Q: A lysine in one of the target's loops sits ringed by acidic side chains from the binder. The target is a DNA-binding helix-turn-helix protein from Eubacteriales, and the binder is an antibody Fv.

Target: METINERIAWCIKDAGIKKAEFARRLNLSQPFVSELCSGKNNPSDRTIADICREFNISELWLRTGEGEPHIQRDEDEEFLEVMEQIHMSDDDLIKRIIKAYWFMEDDEKAAIRKLIDGFTKK

Starting design: VH: EVQLVESGGGLVQPGRSLRLSCTASGFTFSKYFMDWVRQAPGKGLEWVAEIMSEKYNYHTEYAESVKGRFTISRDDSKSIVYLQMNSLRTEDTALYYCTREQQGRGRGSSYVGMGVWGKGTTVTVSS VL: DIQMTQSPSSVSASVGDRVTITCRASQSVYVLVNWYQQKPGKAPKLLIYKDDILQSGVPSRFSGSGSGTDFTLTISSLQPEDFASYFCQQDWDDPSTFGGGTKVEME

A model of the two together, with the target as the first chain:
């Protein structure tokens, strides 16, 4: 991808979302997003920052094409993303498991932790 | 089980109004984008309207052929999506499907494609 | 608006045949082309979304491919239940638009 406009189009492709949803998450109009993708217009510094923050994109990569497109997330950020996907899913079993553990007494939680530790190491 | 059930279709004269309803069950309705898609007799599919979820402030989009005449809305407390059709024309004659957009899999997934369809409700606009 | 030109409009085929259906977008739609199967009197059924991701419960004989403006649905070995109409859809730009359909008929 040789232009910033092509890299923006790639960001929508990689996110796997409609142009309308991309526009709403960035508080932009669809026509403006179309212009950014086609090269009819270029993003401002603010638009670049918003894309990078909202979609976890490297600003260096977006501006220049150098490096990797995505910023490595720490474990807390990855956890929050997984929890959002679970929240949006219809997977009742995992939701029940999470709630059951959360409302356990501390000694019950400790027993579960020991059991899990046994599966993974001991 | 996931279900969409449309109702409110019928025979109406041009220039009149009709409201379609689609009752959803078996999933967390408030989290999904919902659409109306129509199919004229013996013809292909035409997207009509979309309404996003509360996360996106219920943003709507319309096909140019219906913009200004049709209004999509939803009631998350009742799990119903509506299509208010005003100033109906003979070319609006079709089977109207309610659809739920597909939830993608994996990291950063969102909604693309119509993964769940109702049976449709028929609208006939004729003198 | 992005037009989806689907071809062929019909194909006659036998069980076991490889069937290829194509869609051409009037401008780039990246990877947001979906494919639907519709049997007479029934609602459409999503087969493939985002160009090549199989919907849950869809047999592996169905596959999608393509990029930019040219997209393909392939049935590797046609089965009796696969005689139906097939539609492509671009869902990248509003208004979302469908191809005109391809009817797959028994030869």
């Amino acid at each position: 991808m040789e232009t910033i406009n092509e890299r923006i189009a790639w960001c929508i492709k990689d996110a796997g979302i409609k142009k309308a949803e991309f526009a709403r998450r960035l508080n932009l109009s669809q026509p403006f997003v179309s212009e950014l993708c086609s090269g009819k217009n270029n993003p401002s510094d603010r638009t670049i920052a918003d894309i990078c923050r909202e979609f976890n994109i490297s600003e260096l990569w977006l501006r220049t094409g150098e490096g990797e497109p995505h910023i490595q997330r720490d474990e807390d950020e990855e956890f929050l993303e997984v929890m959002e996907q679970i929240h949006m899913s219809d997977d009742d079993l995992i939701k029940r498991i999470i709630k059951a553990y959360w409302f356990m007494e501390d000694d019950e939680k400790a027993a579960i932790r020991k059991l899990i530790d046994g599966f993974t190491k001991k | 089980e996931v279900q969409l059930v449309e109702s409110g279709g019928g025979l109406v004269q041009p220039g009149r109004s009709l409201r379609l309803s689609c009752t959803a069950s078996g999933f967390t309705f408030s989290k999904y984008f919902m659409d109306w898609v129509r199919q004229a007799p013996g013809k292909g599919l035409e997207w009509v309207a979309e309404i996003m979820s509360e996360k996106y402030n219920y943003h709507t989009e319309y096909a140019e052929s219906v913009k200004g005449r049709f209004t999509i809305s939803r009631d998350d407390s009742k799990s119903i999506v509506y299509l208010q059709m005003n100033s109906l024309r003979t070319e609006d004659t079709a089977l109207y499907y309610c659809t739920r957009e597909q939830q993608g899999r994996g990291r950063g997934s969102s909604y693309v494609g119509m993964g769940v369809w109702g049976k449709g409700t028929t609208v006939t606009v004729s003198s | 608006d992005i037009q989806m030109t689907q071809s062929p409009s019909s194909v006659s085929a036998s069980v076991g045949d490889r069937v290829t259906i194509t869609c051409r977008a009037s401008q780039s739609v990246y990877v947001l082309v979906n494919w639907y199967q519709q049997k007479p009197g029934k609602a459409p059924k999503l087969l493939i979304y985002k160009d090549d991701i199989l919907q849950s419960g869809v047999p592996s004989r169905f596959s999608g491919s393509g990029s930019g403006t040219d997209f393909t649905l392939t049935i590797s070995s046609l089965q009796p239940e696969d005689f139906a109409s097939y539609f492509c859809q671009q869902d990248w730009d509003d208004p979302s638009t469908f191809g005109g359909g391809t009817k797959v008929e028994m030869e």

How do they meet?

A: That lysine, K18, forms salt bridges with H:E50, H:E101 and L:D91. H: and L: mark the heavy and light chains, numbered sequentially, and unprefixed residues are the target's. The light chain mainly covers A9 to K19, while the heavy chain reaches E21, R24 and the region around M88. Every structure and effect on binding here is a computational judgment from a model of the interface, not a measurement.

Q: What does L:V31→I do?

A: It is predicted to bind more weakly than the start, which stays in place. The CDR-L1 valine only grazes K13. With isoleucine the complex cannot be placed reliably, so the contacts offer no explanation.

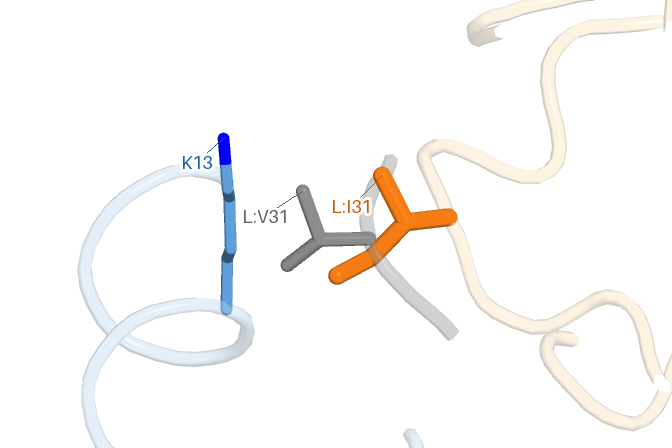
L:V31→I beside K13, with the old side chain gray, the new one orange and the target residue blue. Here and below, any dashes link polar atoms that lie close in one sampled model; a bond that most other predictions lack is treated as absent in the text.

Q: And L:V29→K, in the same loop?

A: This variant outperforms the start in silico and becomes the best design so far. Valine has no lasting contact with the target, whereas lysine brushes K13. So light a touch between like charges does not account for the gain.

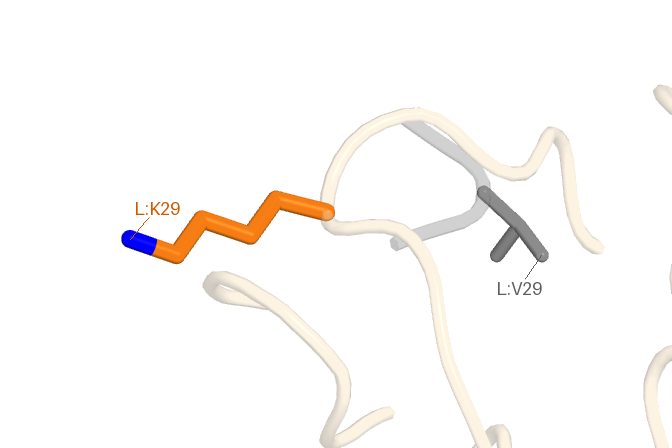
L:V29→K, with no target residue close enough to draw.

Q: With that lysine kept, how does H:F33→R fare?

A: It is computed to be unfavorable. The CDR-H1 phenylalanine rests against E21, while arginine just reaches K18. K18 gains a salt bridge to L:D94 but loses the one to H:E101, and packing against A20 is lost. An added positive charge may disturb the acidic cluster around K18.

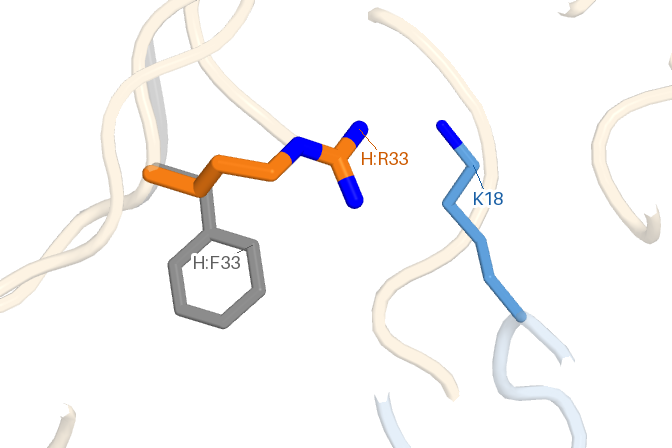
H:F33→R near the target's K18.

Q: What about reversing a charge with L:K50→E?

A: The prediction is essentially unchanged, so lysine stays. This CDR-L2 position goes from lying against G16 to skimming it, and heavy-chain contacts with G16 and I17 drop away at little apparent cost.

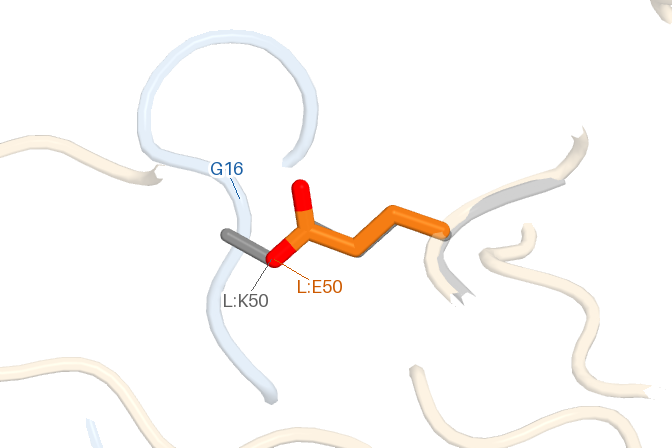
L:K50→E next to the target's G16.

Q: What if H:F33→G removes that side chain altogether?

A: The variant underperforms the best design so far in silico. Glycine gives up the E21 contact, and packing on A20, I17 and K13 disappears, although H:Q103 picks up S89. Since arginine also falls short, the ring probably helps support this part of the interface.

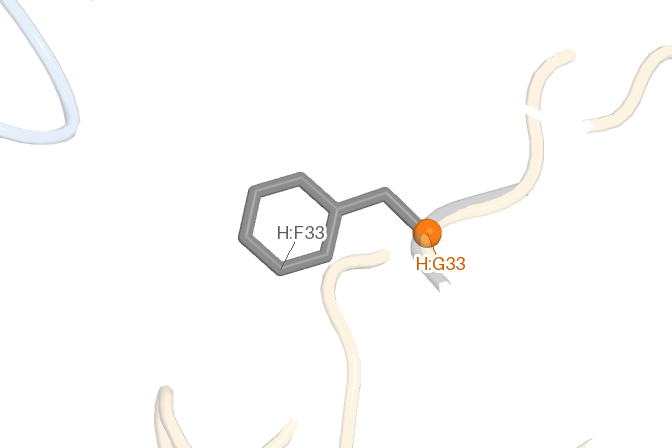
H:F33→G, with no target residue within drawing distance.

Q: How does H:Y56→R compare?

A: It is inferior by the score. The CDR-H2 tyrosine hydrogen-bonds to E21 and lies against E21 and R25. Arginine makes a salt bridge with E21 but brings its charge close to R24, and neighboring contacts with A20 and E21 are lost. Those costs may outweigh the new pairing.

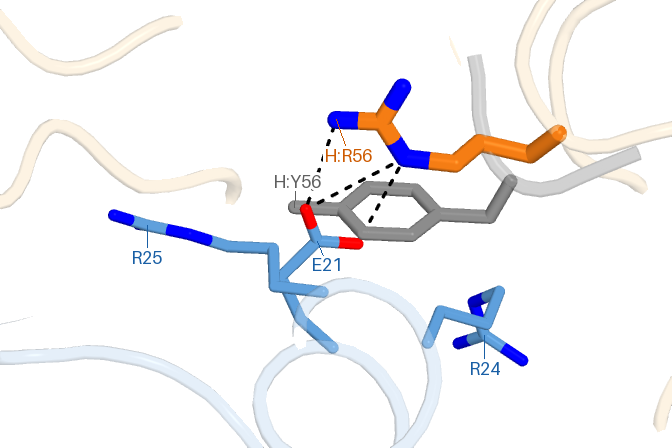
H:Y56→R among the target's E21, R24 and R25.

Q: What happens with H:G108→Y, in CDR-H3?

A: It is predicted to bind more tightly and is carried forward with L:K29. Glycine has no consistent contact in the preceding design. Tyrosine nestles against A15, R25, F55 and R73, hydrogen-bonding to R73 and the F55 backbone. The backbones of H:R107 and H:S109 also gain bonds to R73 and E81, respectively. Filling this space seems to outweigh packing lost at I17, A20 and E21.

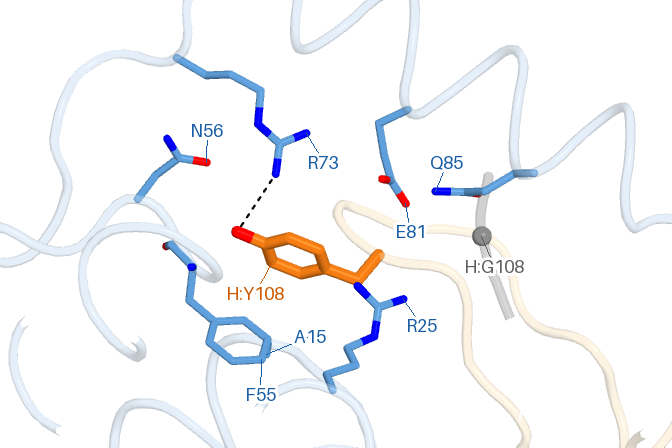
H:G108→Y with the target's A15, R25, F55, N56, R73, E81 and Q85.

Q: And next door, H:R107→D?

A: That mutation is computed to be unfavorable. Arginine now forms a salt bridge with D14, hydrogen-bonds to H70 and binds R73 through its backbone. Aspartate keeps none of this, and H:Y108 loses its hold on A15 and the F55 backbone. It is probably too short, and its charge ill suited to D14.

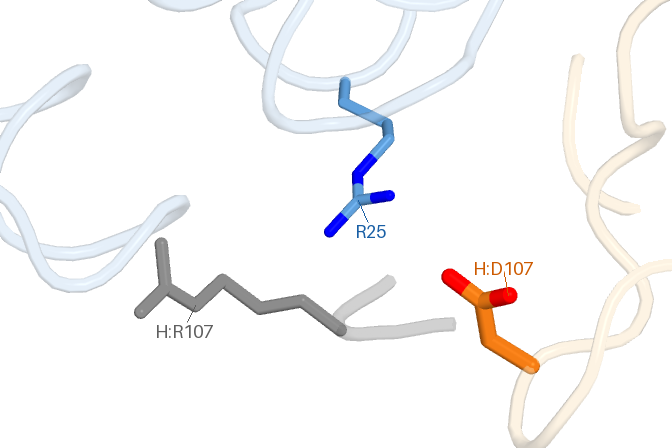
H:R107→D, shown with the target's R25.

Q: Does H:Y32→N change anything?

A: It comes out about level in silico and is not kept. The CDR-H1 tyrosine has only a glancing contact with D90, which asparagine lacks. Elsewhere, new hydrogen bonds to H87 and S89 may offset H:M52 leaving R24.

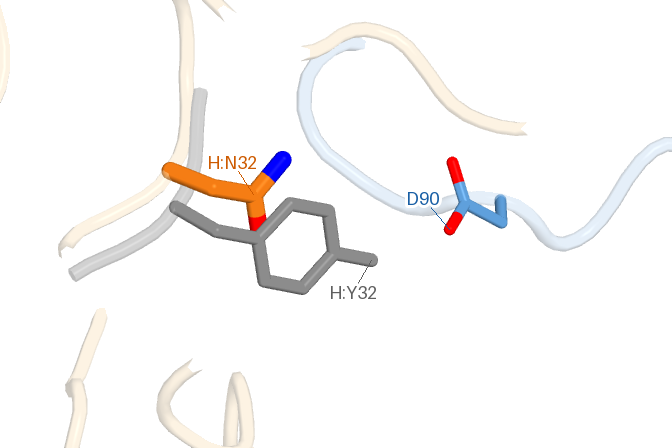
H:Y32→N near the target's D90.

Q: What about H:S110→V?

A: Weaker binding is predicted. Both residues sit against I17, but with valine, H:R107 loses its D14 salt bridge and its packing against H70, despite gains elsewhere at E21 and Q85. A branched, nonpolar side chain may shift CDR-H3.

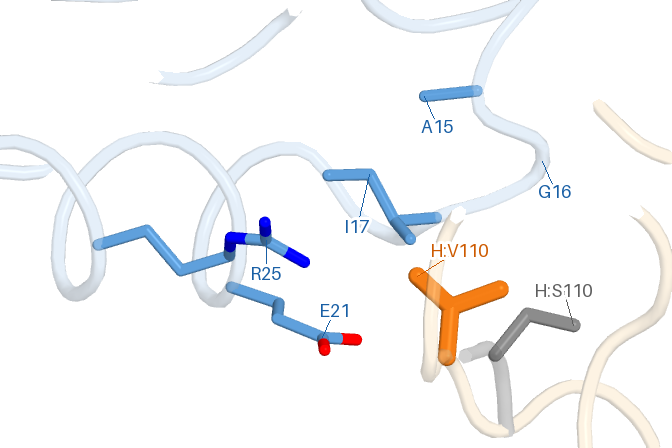
H:S110→V with the target's A15, G16, I17, E21 and R25.

Q: How does H:Y111→I do?

A: It underperforms by a wide margin in silico. Either side chain only skims K18 and E21, but with isoleucine both H:R107 and H:Y108 let go of R73. The damage seems indirect, perhaps through the loop's shape.

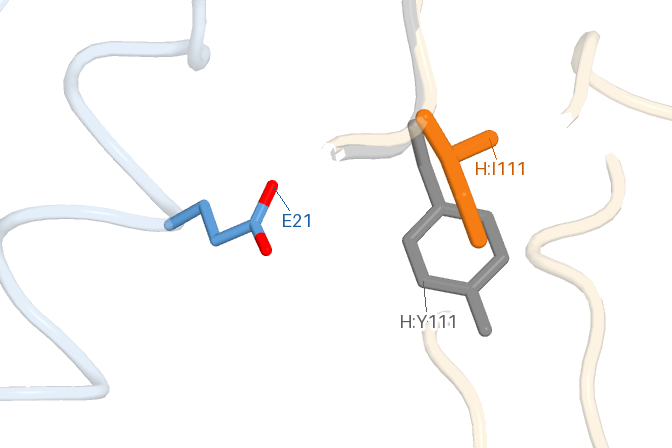
H:Y111→I beside the target's E21.

Q: What does an acid do in CDR-H2, with H:Y56→D?

A: This variant is predicted to bind more weakly. Aspartate pairs with R24 but replaces the hydrogen bond to E21 with a close approach of like charges. Other residues lose contacts with R24, H70 and R73. With E21 and R24 side by side, either charge meets its like, which may be why neutral tyrosine does better.

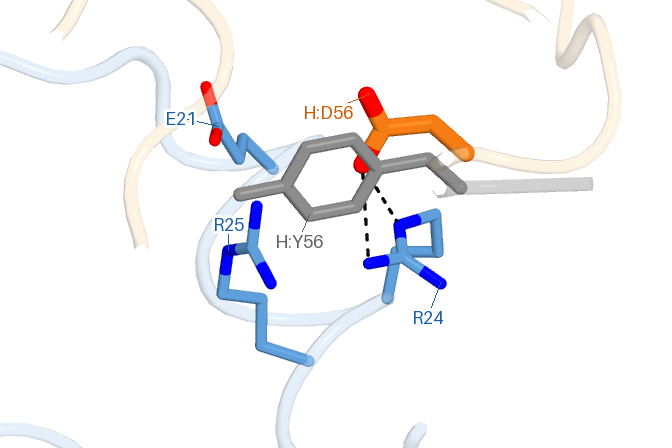
H:Y56→D facing the target's E21, R24 and R25.

Q: And H:Q102→S?

A: By the score, it is inferior. Neither residue holds a contact with the target, yet H:K31 leaves M88, and CDR-H3 backbone bonds to Q85 and R73 vanish. Glutamine may help brace the loop.

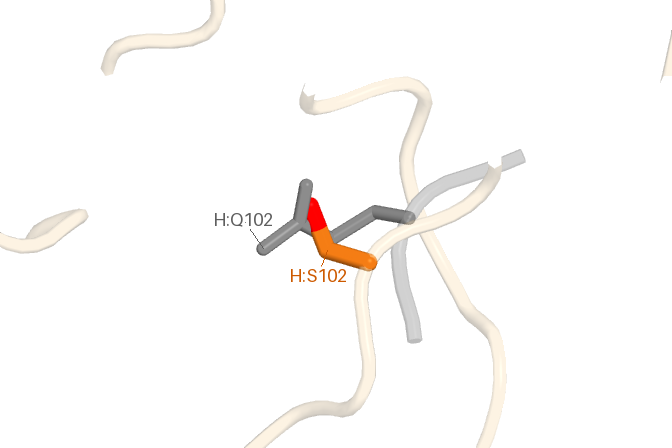
H:Q102→S, with no target residue near enough to show.

Q: What comes of H:F27→Y?

A: Predicted binding is much the same, and phenylalanine stays. Neither ring engages the target from this CDR-H1 position, so the added hydroxyl appears to have little to do.

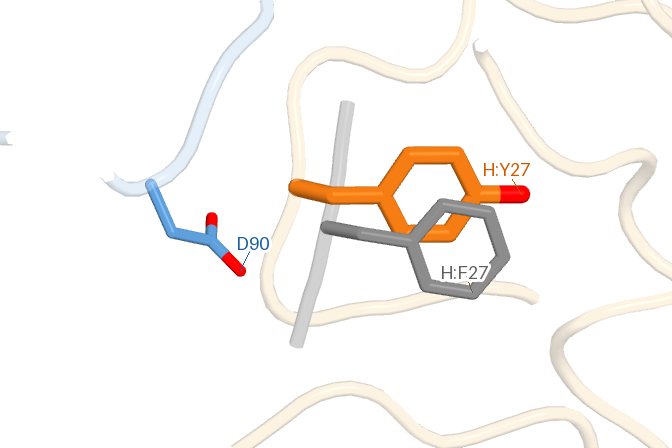
H:F27→Y, shown with the target's D90.

Q: How about L:Y30→R?

A: It is computed to be strongly unfavorable. Tyrosine lies along A9, W10 and K13, while the arginine variant yields no trustworthy placement. Losing an aromatic surface and adding positive charge near K13 are plausible causes, but there are no new contacts to check them against.

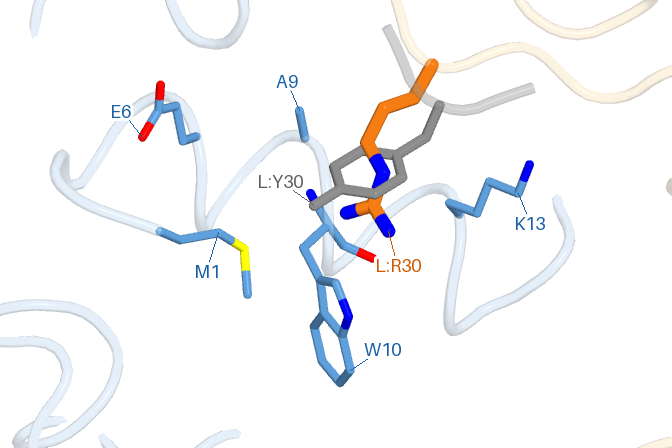
L:Y30→R with the target's M1, E6, A9, W10 and K13.

Q: And H:Y111→S?

A: It is superior by the score and is kept. Tyrosine's faint contacts with K18 and E21 give way to a backbone hydrogen bond to E21, and H:F33 settles against both target residues. A small polar residue may let the backbone approach in a way that bulky tyrosine and branched isoleucine do not.

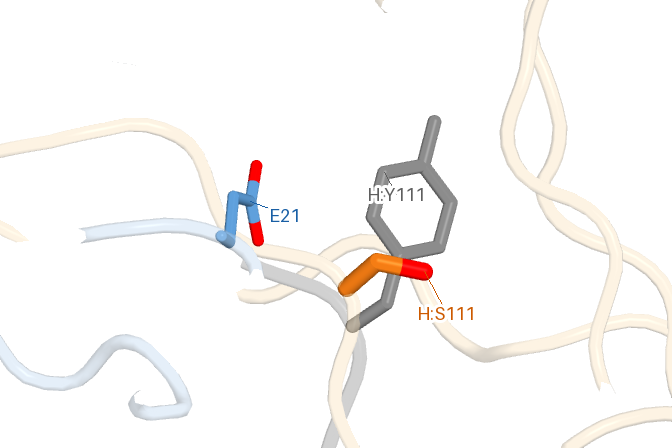
H:Y111→S beside the target's E21.

Q: Which design ranks highest overall?

A: The one carrying L:V29→K/H:G108→Y/H:Y111→S. It is predicted to bind far more tightly than the start, with moderate confidence in the modelled interface. In this model L:K29 forms a salt bridge with E6, a possible reason for its benefit.

Its sequence: VH: EVQLVESGGGLVQPGRSLRLSCTASGFTFSKYFMDWVRQAPGKGLEWVAEIMSEKYNYHTEYAESVKGRFTISRDDSKSIVYLQMNSLRTEDTALYYCTREQQGRGRYSSSVGMGVWGKGTTVTVSS VL: DIQMTQSPSSVSASVGDRVTITCRASQSKYVLVNWYQQKPGKAPKLLIYKDDILQSGVPSRFSGSGSGTDFTLTISSLQPEDFASYFCQQDWDDPSTFGGGTKVEME

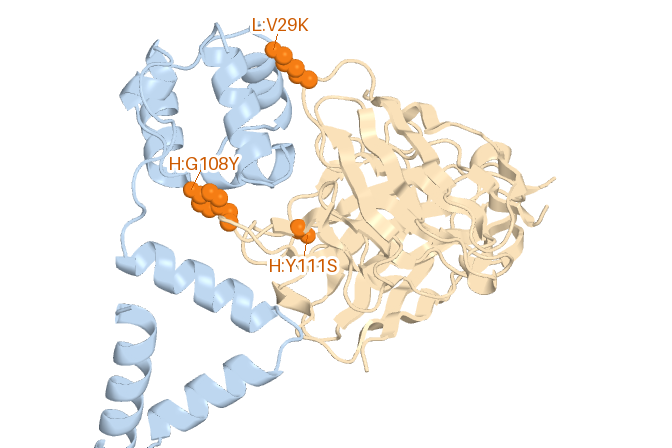
The whole complex, with the target pale blue, the binder pale orange and the side chains that differ from the start as orange spheres.

Q: What does this target want from a binder?

A: The predictions favor acids around K18, at H:E50, H:E101 and L:D91, though no variant tests them directly. They favor long positive side chains at L:K29 and H:R107, within reach of E6 and D14. Aromatic rings carry much of the rest: L:Y30 along A9, W10 and K13, H:F33 and H:Y56 around E21, and H:Y108 against F55 and R73. CDR-H3 does best with small polar residues at H:S110 and H:S111, and with H:Q102 retained.

They disfavor trading away the rings at L:Y30 and H:F33, putting either charge between E21 and R24, replacing H:R107 with an acid, enlarging L:V31 to isoleucine, and placing branched, nonpolar side chains at H:S110 or H:S111.